A lone loop lysine, flanked by hydrophobic side chains, stands out in an otherwise helical site on the target, an anti-sigma factor antagonist from Alphaproteobacteria. A 92-residue minibinder faces this site with its third and fourth helices. None of the binders here has been made or assayed; structures and outcomes alike are computed.

Target sequence: MAFEIDHTDEATILTLSGDINISSSSELRAALSKAPAERDLIIYSAELNYIDSSGVACLIMAYKQLAAAGAKVRLANPAAALMNVLKILKFDSLFSIEND

Starting binder: SKEAKKTFKKIIKFVKKNLNAQTDEVKDIVKKLEDLADDFFGNPNPTDDELFESIAKFIRLYIQLQKAISPYLTDKEVDKLKELGQDFLSNL

Predicted starting complex, target first:
């Protein structure tokens, strides 16, 4: 399982794990498109090993959807695998980074 | 959109401005980026799937570009290239 999505009254919770590749990115995109745009998206990535360009594109499209509705993408203690890829295009500056 | 086209042109102009960086590898990646842009902007009504595919392809090519061109750029120039890529994706 490359990701799990859970919904709370206040936020959509995305947990990334293992490898996010083209196959799992298709499922991830479909799941994120159903998330309410008015709620923040909180991303946990402690068990994430790898994310490719299609996985990053999923996160970018989710960011654009949420930003249009005034909500944020929040990264909870983001793993190096996620931060390294986001920094390539400075998308880490678009997300709220929350470290303990 | 017209803003995304403008930003794409800025990317190409920025890359081609550095004459020392015009290796065969960089030229090949630039051509692929130009082809991607021509395909995307030639479609006046892209579907969400088409937009997603274009974003994914752009990110992959831009990562390759940054790796290939960074030995020829200063740290400030690498940072500018990153900003231009973000601007492009934000305007799509």
């Amino acid at each position: 399982m490359a990701f799990e999505i859970d919904h709370t009254d206040e936020a959509t919770i995305l947990t990334l794990s293992g490898d996010i590749n083209i196959s799992s990115s298709s499922e991830l995109r479909a799941a994120l498109s159903k998330a309410p745009a008015e709620r923040d998206l909180i991303i946990y990535s402690a068990e994430l090993n790898y994310i490719d360009s299609s996985g990053v594109a999923c996160l970018i499209m989710a960011y654009k959807q949420l930003a249009a509705a005034g909500a944020k993408v929040r990264l909870a203690n983001p793993a190096a695998a996620l931060m390294n890829v986001l920094k390539i295009l400075k998308f880490d500056s678009l997300f709220s980074i929350e470290n303990d | 959109s017209k803003e995304a086209k403008k930003t794409f042109k800025k990317i190409i102009k920025f890359v081609k401005k550095n004459l020392n960086a015009q290796t065969d590898e960089v030229k090949d990646i630039v051509k692929k980026l130009e082809d991607l842009a021509d395909d995307f902007f030639g479609n006046p009504n892209p579907t969400d799937d088409e937009l997603f595919e274009s974003i994914a392809k752009f990110i992959r090519l831009y990562i390759q570009l940054q790796k290939a061109i960074s030995p020829y750029l200063t740290d400030k120039e690498v940072d500018k290239l990153k900003e231009l890529g973000q601007d492009f994706l934000s305007n799509l």

The first design is I63V+Q86E. Binder Ile63, in helix 3, rests on target Ile88, while Gln86, in helix 4, contacts target Phe91 and Leu94 and hydrogen-bonds to Ser93 and the Lys90 backbone. The pair is expected to reduce affinity. Val63 shifts to target Leu89, and Glu86 keeps the packing but neither hydrogen bond, perhaps because a carboxylate cannot donate one.

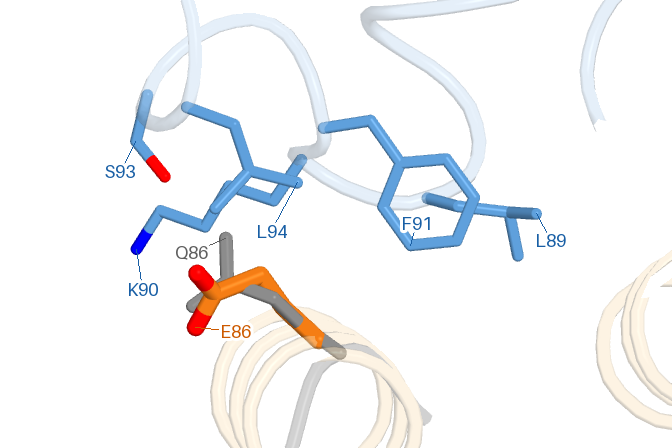
Q86E near target Lys90 and Ser93, with the old side chain gray, the new one orange and target residues blue. In every panel, a dashed line is a polar contact in that particular model; the text follows the consensus of the predictions, so the two can differ.

A56M+L89Y changes binder Ala56, which grazes target Ser53, Ser54 and Ala57, and binder Leu89, which touches target Phe91 and bonds through its backbone to Lys64. Predicted binding is reduced. Met56 reaches target Ile22 and both serines, while Tyr89 keeps Phe91 but loses the bond. Either larger side chain may shift the helices.

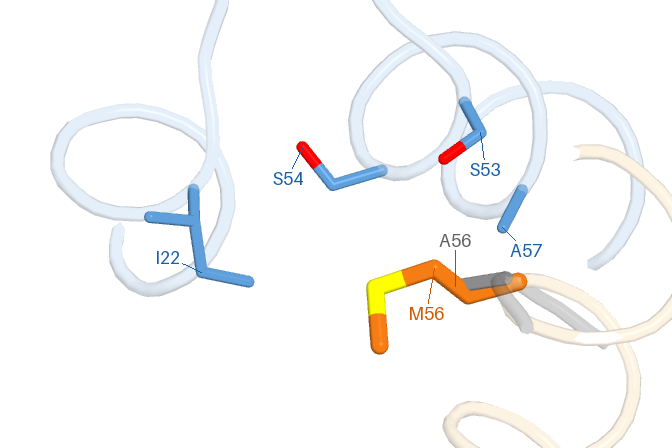
A56M beside target Ile22, Ser53 and Ser54.

In K82V+L92E, binder Lys82 initially lies against target Ile88 and Lys90, and the binder's terminal Leu92 brushes target Lys64. The combination is predicted to be strongly deleterious. Val82 meets target Leu89 and Lys90, and Glu92 stays peripheral. Nearby, a hydrogen bond to target Ile88 and a salt bridge to Lys90 disappear, which may contribute.

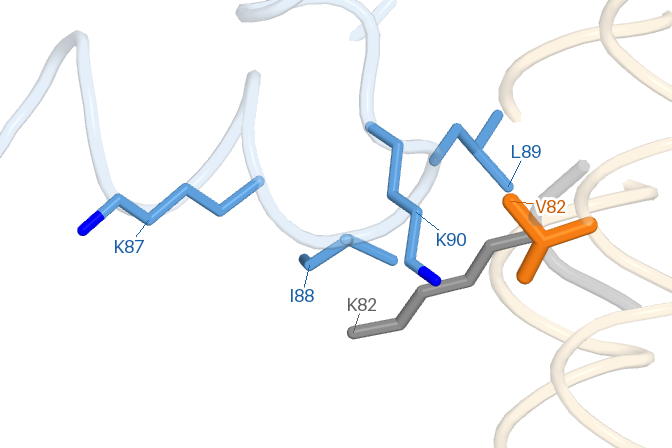
K82V with target Ile88, Leu89 and Lys90.

A56T+Q86R replaces the binder's loosely engaged Ala56 and its Gln86, which bonds to target Lys90 and Ser93. This design is expected to enhance affinity and becomes the running best. Thr56 fits against target Ser53 and Ser54, while Arg86 lies along target Lys90, Phe91 and Leu94 and retains the Ser93 bond. Threonine plausibly fills a small gap, and arginine offers a long stalk with a hydrogen-bonding tip. Their contributions cannot be separated, and both carry forward.

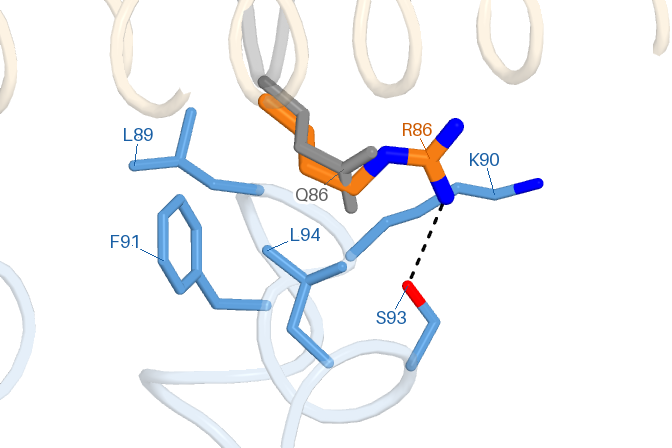
Q86R among target Lys90, Phe91, Ser93 and Leu94.

D79K+R86I alters binder Asp79, a helix 4 salt-bridge partner of target Lys90, along with Arg86, the partner of target Ser93. Predicted binding is greatly reduced. Lys79 finds no lasting contact, and Ile86 preserves the packing without the hydrogen bond. Hydrophobic contact alone seems insufficient at position 86, although the charge reversal could add to the cost.

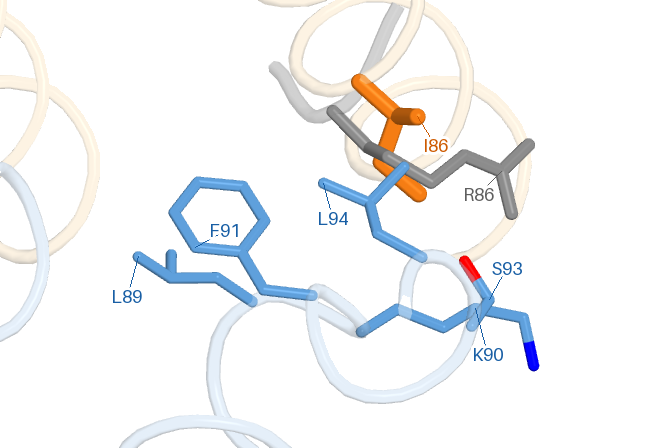
R86I facing target Phe91, Ser93 and Leu94.

Binder Gln66 bonds to the backbone of target Ile88, and binder Lys82 leans on target Ile88 and Lys90. Swapping both, Q66M+K82E, is predicted to be neutral. Met66 makes little contact, but Glu82 pairs with target Lys90 as binder Glu83 loses its bridge, so one ion pair may stand in for another.

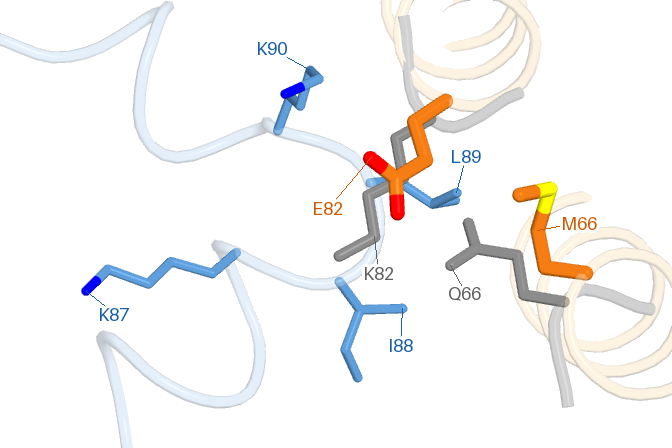
K82E and Q66M around target Ile88, Leu89 and Lys90.

D49Y+R86T replaces binder Asp49, bridged to target Arg29, and Arg86, bonded to target Ser93. Predicted binding is essentially unchanged. Tyr49 only skims Arg29, while Thr86 touches target Phe91 and Leu94 and hydrogen-bonds to the target's Leu89 backbone. That substitute bond may explain why a short side chain is tolerated.

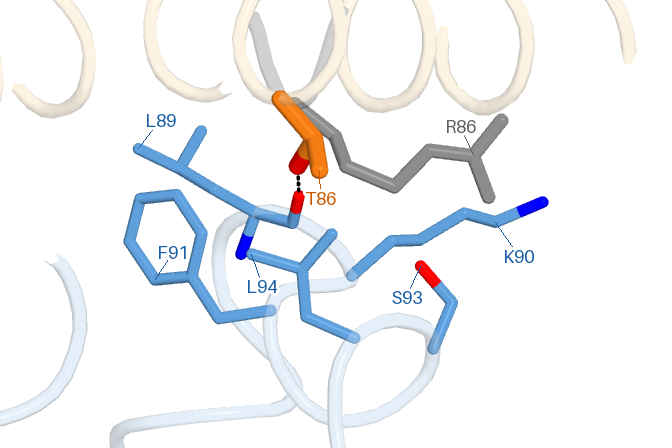
R86T next to target Leu89, Phe91 and Leu94.

D48F+R86A involves binder Asp48, at the fringe of target Arg29 and Met61, and Arg86, which spans target Lys90 to Leu94. It is expected to reduce affinity sharply. Phe48 settles against Arg29 and Met61, but Ala86 retains only target Phe91, and binder Asp79 loses its salt bridge. The added packing apparently cannot repay the losses around the loop.

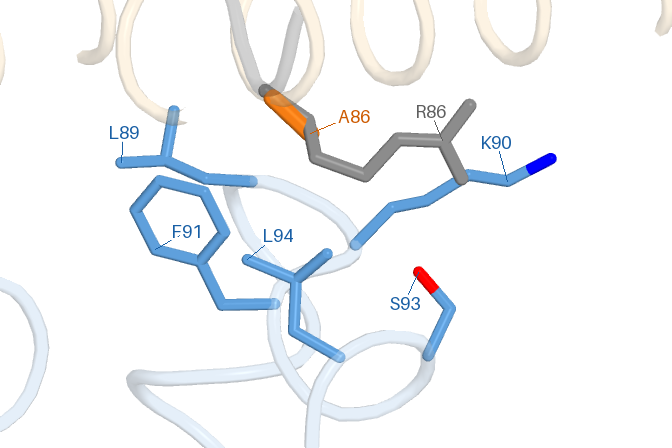
R86A opposite target Lys90, Phe91 and Leu94.

With R60I+K82T, the swaps fall on binder Arg60, hardly touching target Ser53, and Lys82, against target Ile88 and Lys90. The predicted effect is neutral. Ile60 contacts Ser53, and Thr82 meets target Leu89 and Lys90. Position 82 thus accepts both threonine and glutamate, suggesting that losing lysine does not by itself explain K82V+L92E.

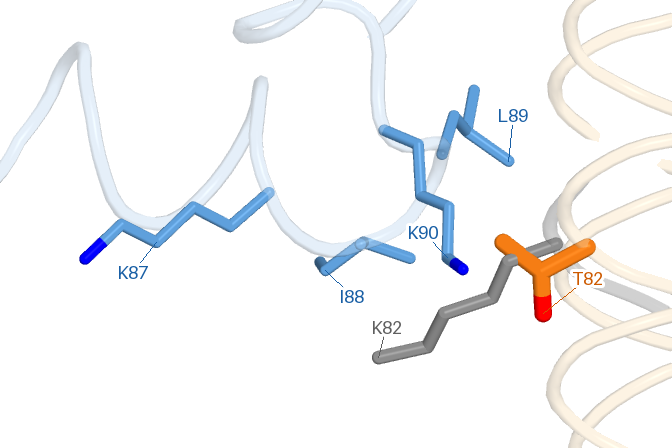
K82T alongside target Ile88, Leu89 and Lys90.

R86A+L89F changes two binder residues that share target Phe91 and bond to target Ser93 and Lys64, respectively. The pair is predicted to be deleterious. Ala86 touches only target Lys90, Phe89 stays on Phe91, and both hydrogen bonds vanish. An extra aromatic ring probably cannot replace arginine's reach.

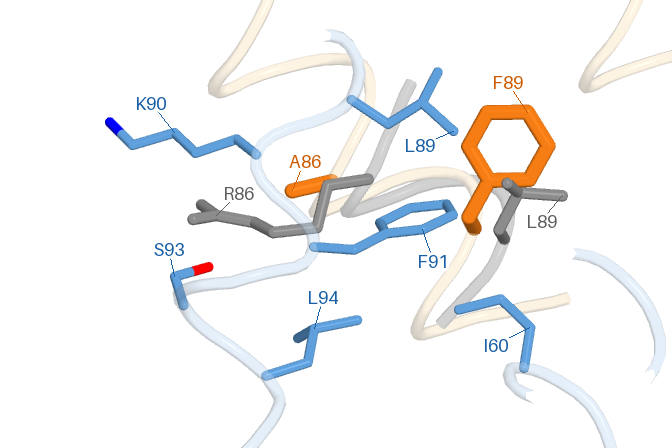
R86A and L89F around target Lys90, Phe91 and Leu94.

F52K+D79K replaces binder Phe52, which covers target Arg29, Ser54, Ala57, Cys58 and Met61, and Asp79, bridged to target Lys90. Predicted binding stays about the same. Lys52 keeps much of the packing and hydrogen-bonds to target Ser25, possibly compensating for the missing ring. Lys79 again has no steady partner, and its tolerance here points toward Ile86 as the main liability in D79K+R86I.

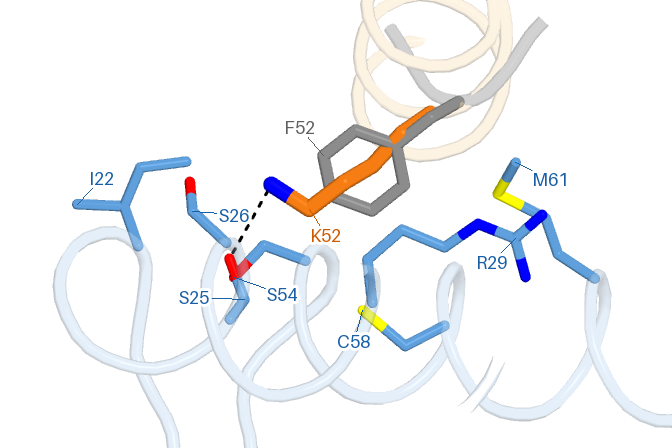
F52K amid target Ser25, Arg29, Cys58 and Met61.

In I59R+D79S, binder Ile59 starts nestled among target Ser53, Val56, Ala57 and Leu89, and binder Asp79 pairs with target Lys90. A large reduction in affinity is expected. The complex cannot be modelled reliably, so the new contacts are unknown. Forcing a long, charged side chain into a mostly nonpolar patch is the likely problem.

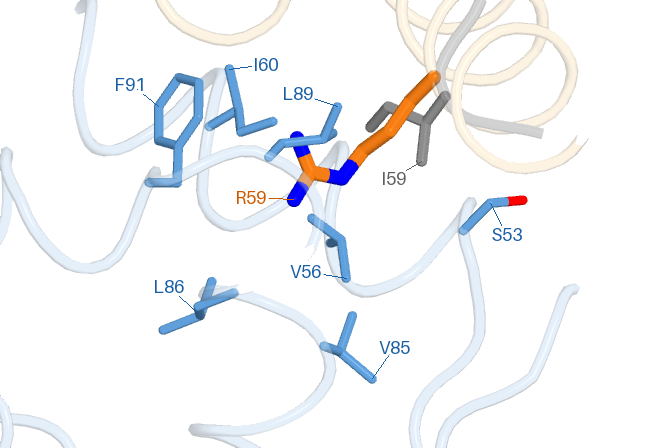
I59R overlaid on the earlier design's pose, near target Val56, Ile60 and Leu89.

L51V+L92I makes conservative swaps at binder Leu51, on target Met61, and Leu92, just reaching target Lys64. Together they are predicted to be neutral. Val51 withdraws from Met61 as binder Ile55 takes up that contact, and the Ile92 backbone bonds to Lys64. These small changes seem to balance.

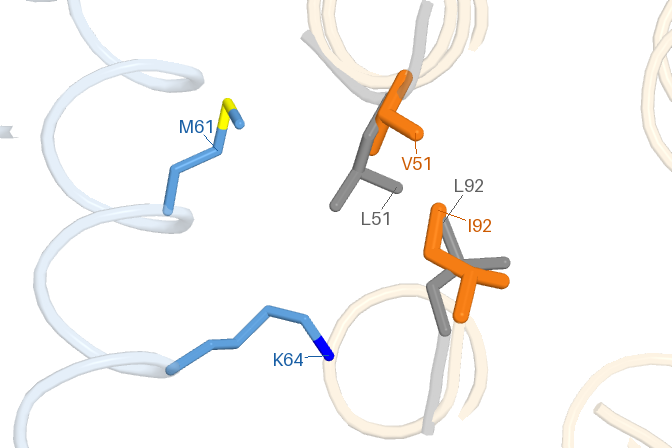
L51V and L92I with target Met61 and Lys64.

R60L+I63T changes binder Arg60, at the edge of target Ser53, and Ile63, on target Ile88. Little change in affinity is expected. Leu60 remains marginal and Thr63 still contacts Ile88, perhaps because threonine retains isoleucine's branched shape.

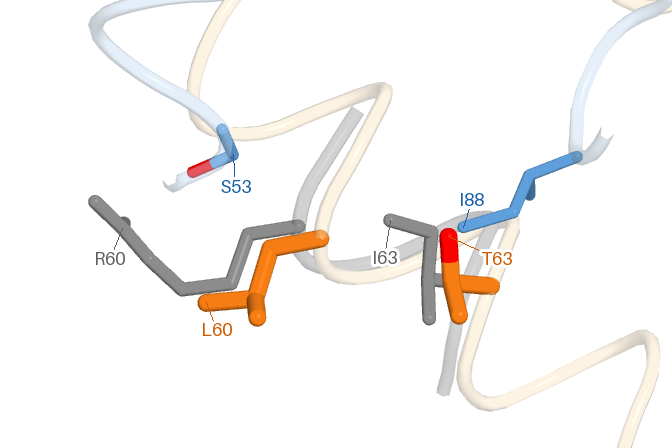
I63T and R60L near target Ile88 and Ser53.

E83K+R86Y replaces binder Glu83, ion-paired with target Lys90, and Arg86, hydrogen-bonded to target Ser93. The design is predicted to be highly deleterious. Both new side chains keep the packing but lose those polar interactions. Placing a positive charge beside target Lys90 may compound the loss.

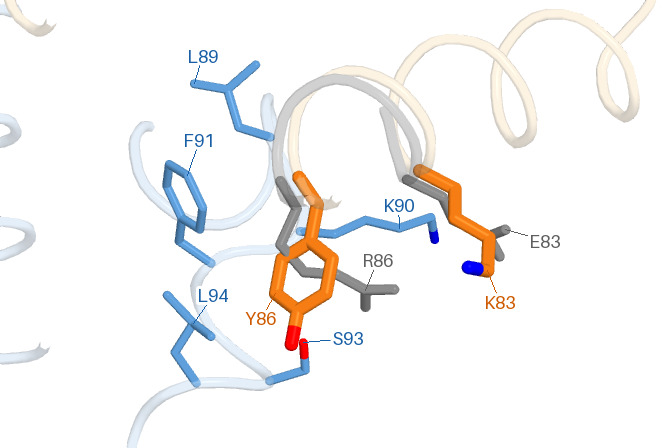
R86Y and E83K beside target Lys90, Phe91 and Ser93.

T56S+R86K trims binder Thr56, against target Ser53 and Ser54, and shortens Arg86, which extends to target Ser93. Predicted binding is reduced. Ser56 trades its packing for a backbone hydrogen bond with Ser53, and Lys86 packs like arginine but misses Ser93. Positive charge alone may not suffice, though the lost methyl at position 56 could also matter.

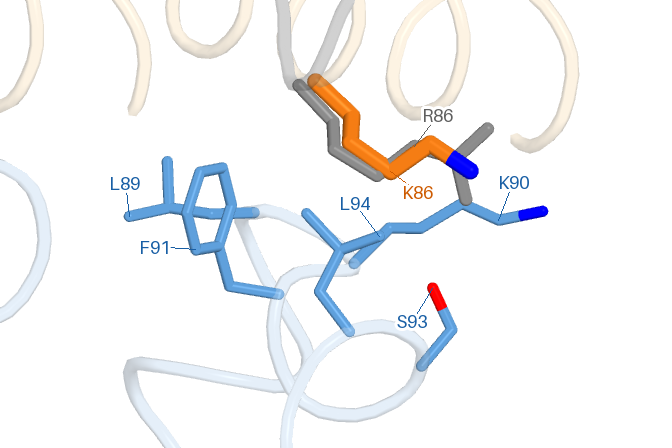
R86K along target Lys90, Phe91, Ser93 and Leu94.

Y62D+S90L changes binder Tyr62, resting on target Leu89, and binder Ser90, whose backbone bonds to target Lys64. The pair is predicted to be beneficial, and both swaps join the running best. Asp62 makes scant contact, whereas Leu90 keeps the bond and nestles against target Tyr63, Phe91 and Leu94. Covering this hydrophobic patch from the end of helix 4 is a plausible cause, although neither swap is examined alone.

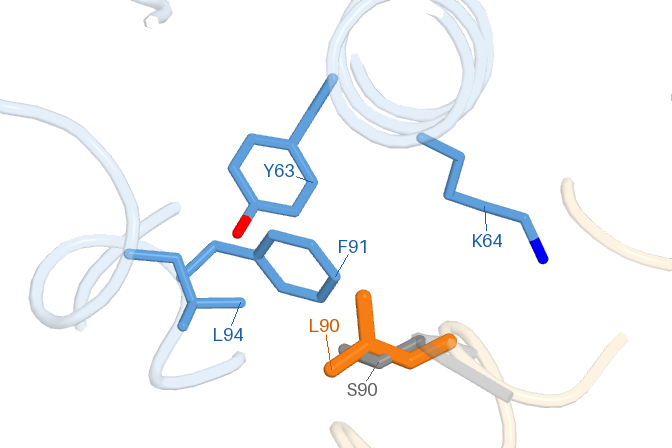
S90L with target Tyr63, Lys64, Phe91 and Leu94.

I55T+R60I alters binder Ile55, now on target Ala57 and Met61, and Arg60, which grazes target Ser53. Predicted binding is effectively unchanged. Thr55 keeps only Ala57 while Ile60 gains contact with Ser53, so the packing lost and gained may cancel.

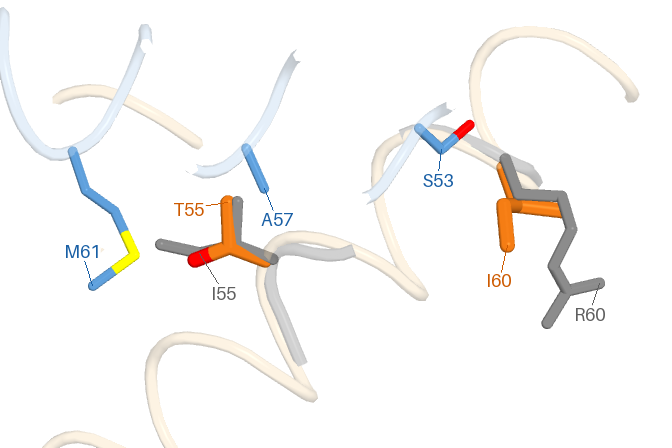
I55T and R60I facing target Ser53, Ala57 and Met61.

The best design overall is A56T+Y62D+Q86R+S90L. Its interface is modelled with confidence, and its predicted binding is greatly improved over the start.

Final binder: SKEAKKTFKKIIKFVKKNLNAQTDEVKDIVKKLEDLADDFFGNPNPTDDELFESITKFIRLDIQLQKAISPYLTDKEVDKLKELGRDFLLNL

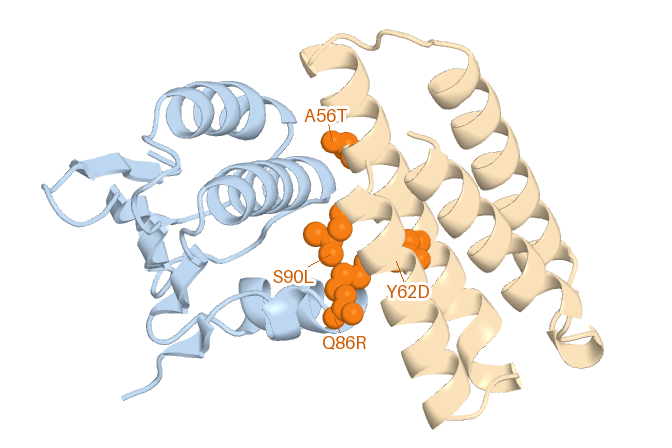
The final complex, with the target pale blue, the binder pale orange and side chains that differ from the start as orange spheres.

The predictions favor a binder that covers the target's nonpolar patches while keeping polar contacts around the Lys90 loop. On binder helix 3, that means hydrophobic Ile59 against target Val56, Ala57, Ile60 and Leu89, with a compact residue such as Thr56 beside the target's serines. Binder Phe52, Ile55 and Ile63 broaden the contact but appear to accept other side chains that still pack.

On helix 4, binder position 86 does best with a side chain that both touches target Phe91 and Leu94 and forms a hydrogen bond, as arginine and threonine do. Leucines are favored at binder positions 89 and 90, as is an acidic residue within reach of target Lys90. Since every swap is paired, the cautions are inferences: the predictions disfavor arginine at binder position 59, lysine at 83, aromatic rings at 89, and any residue at 86 that leaves no hydrogen bond to the target.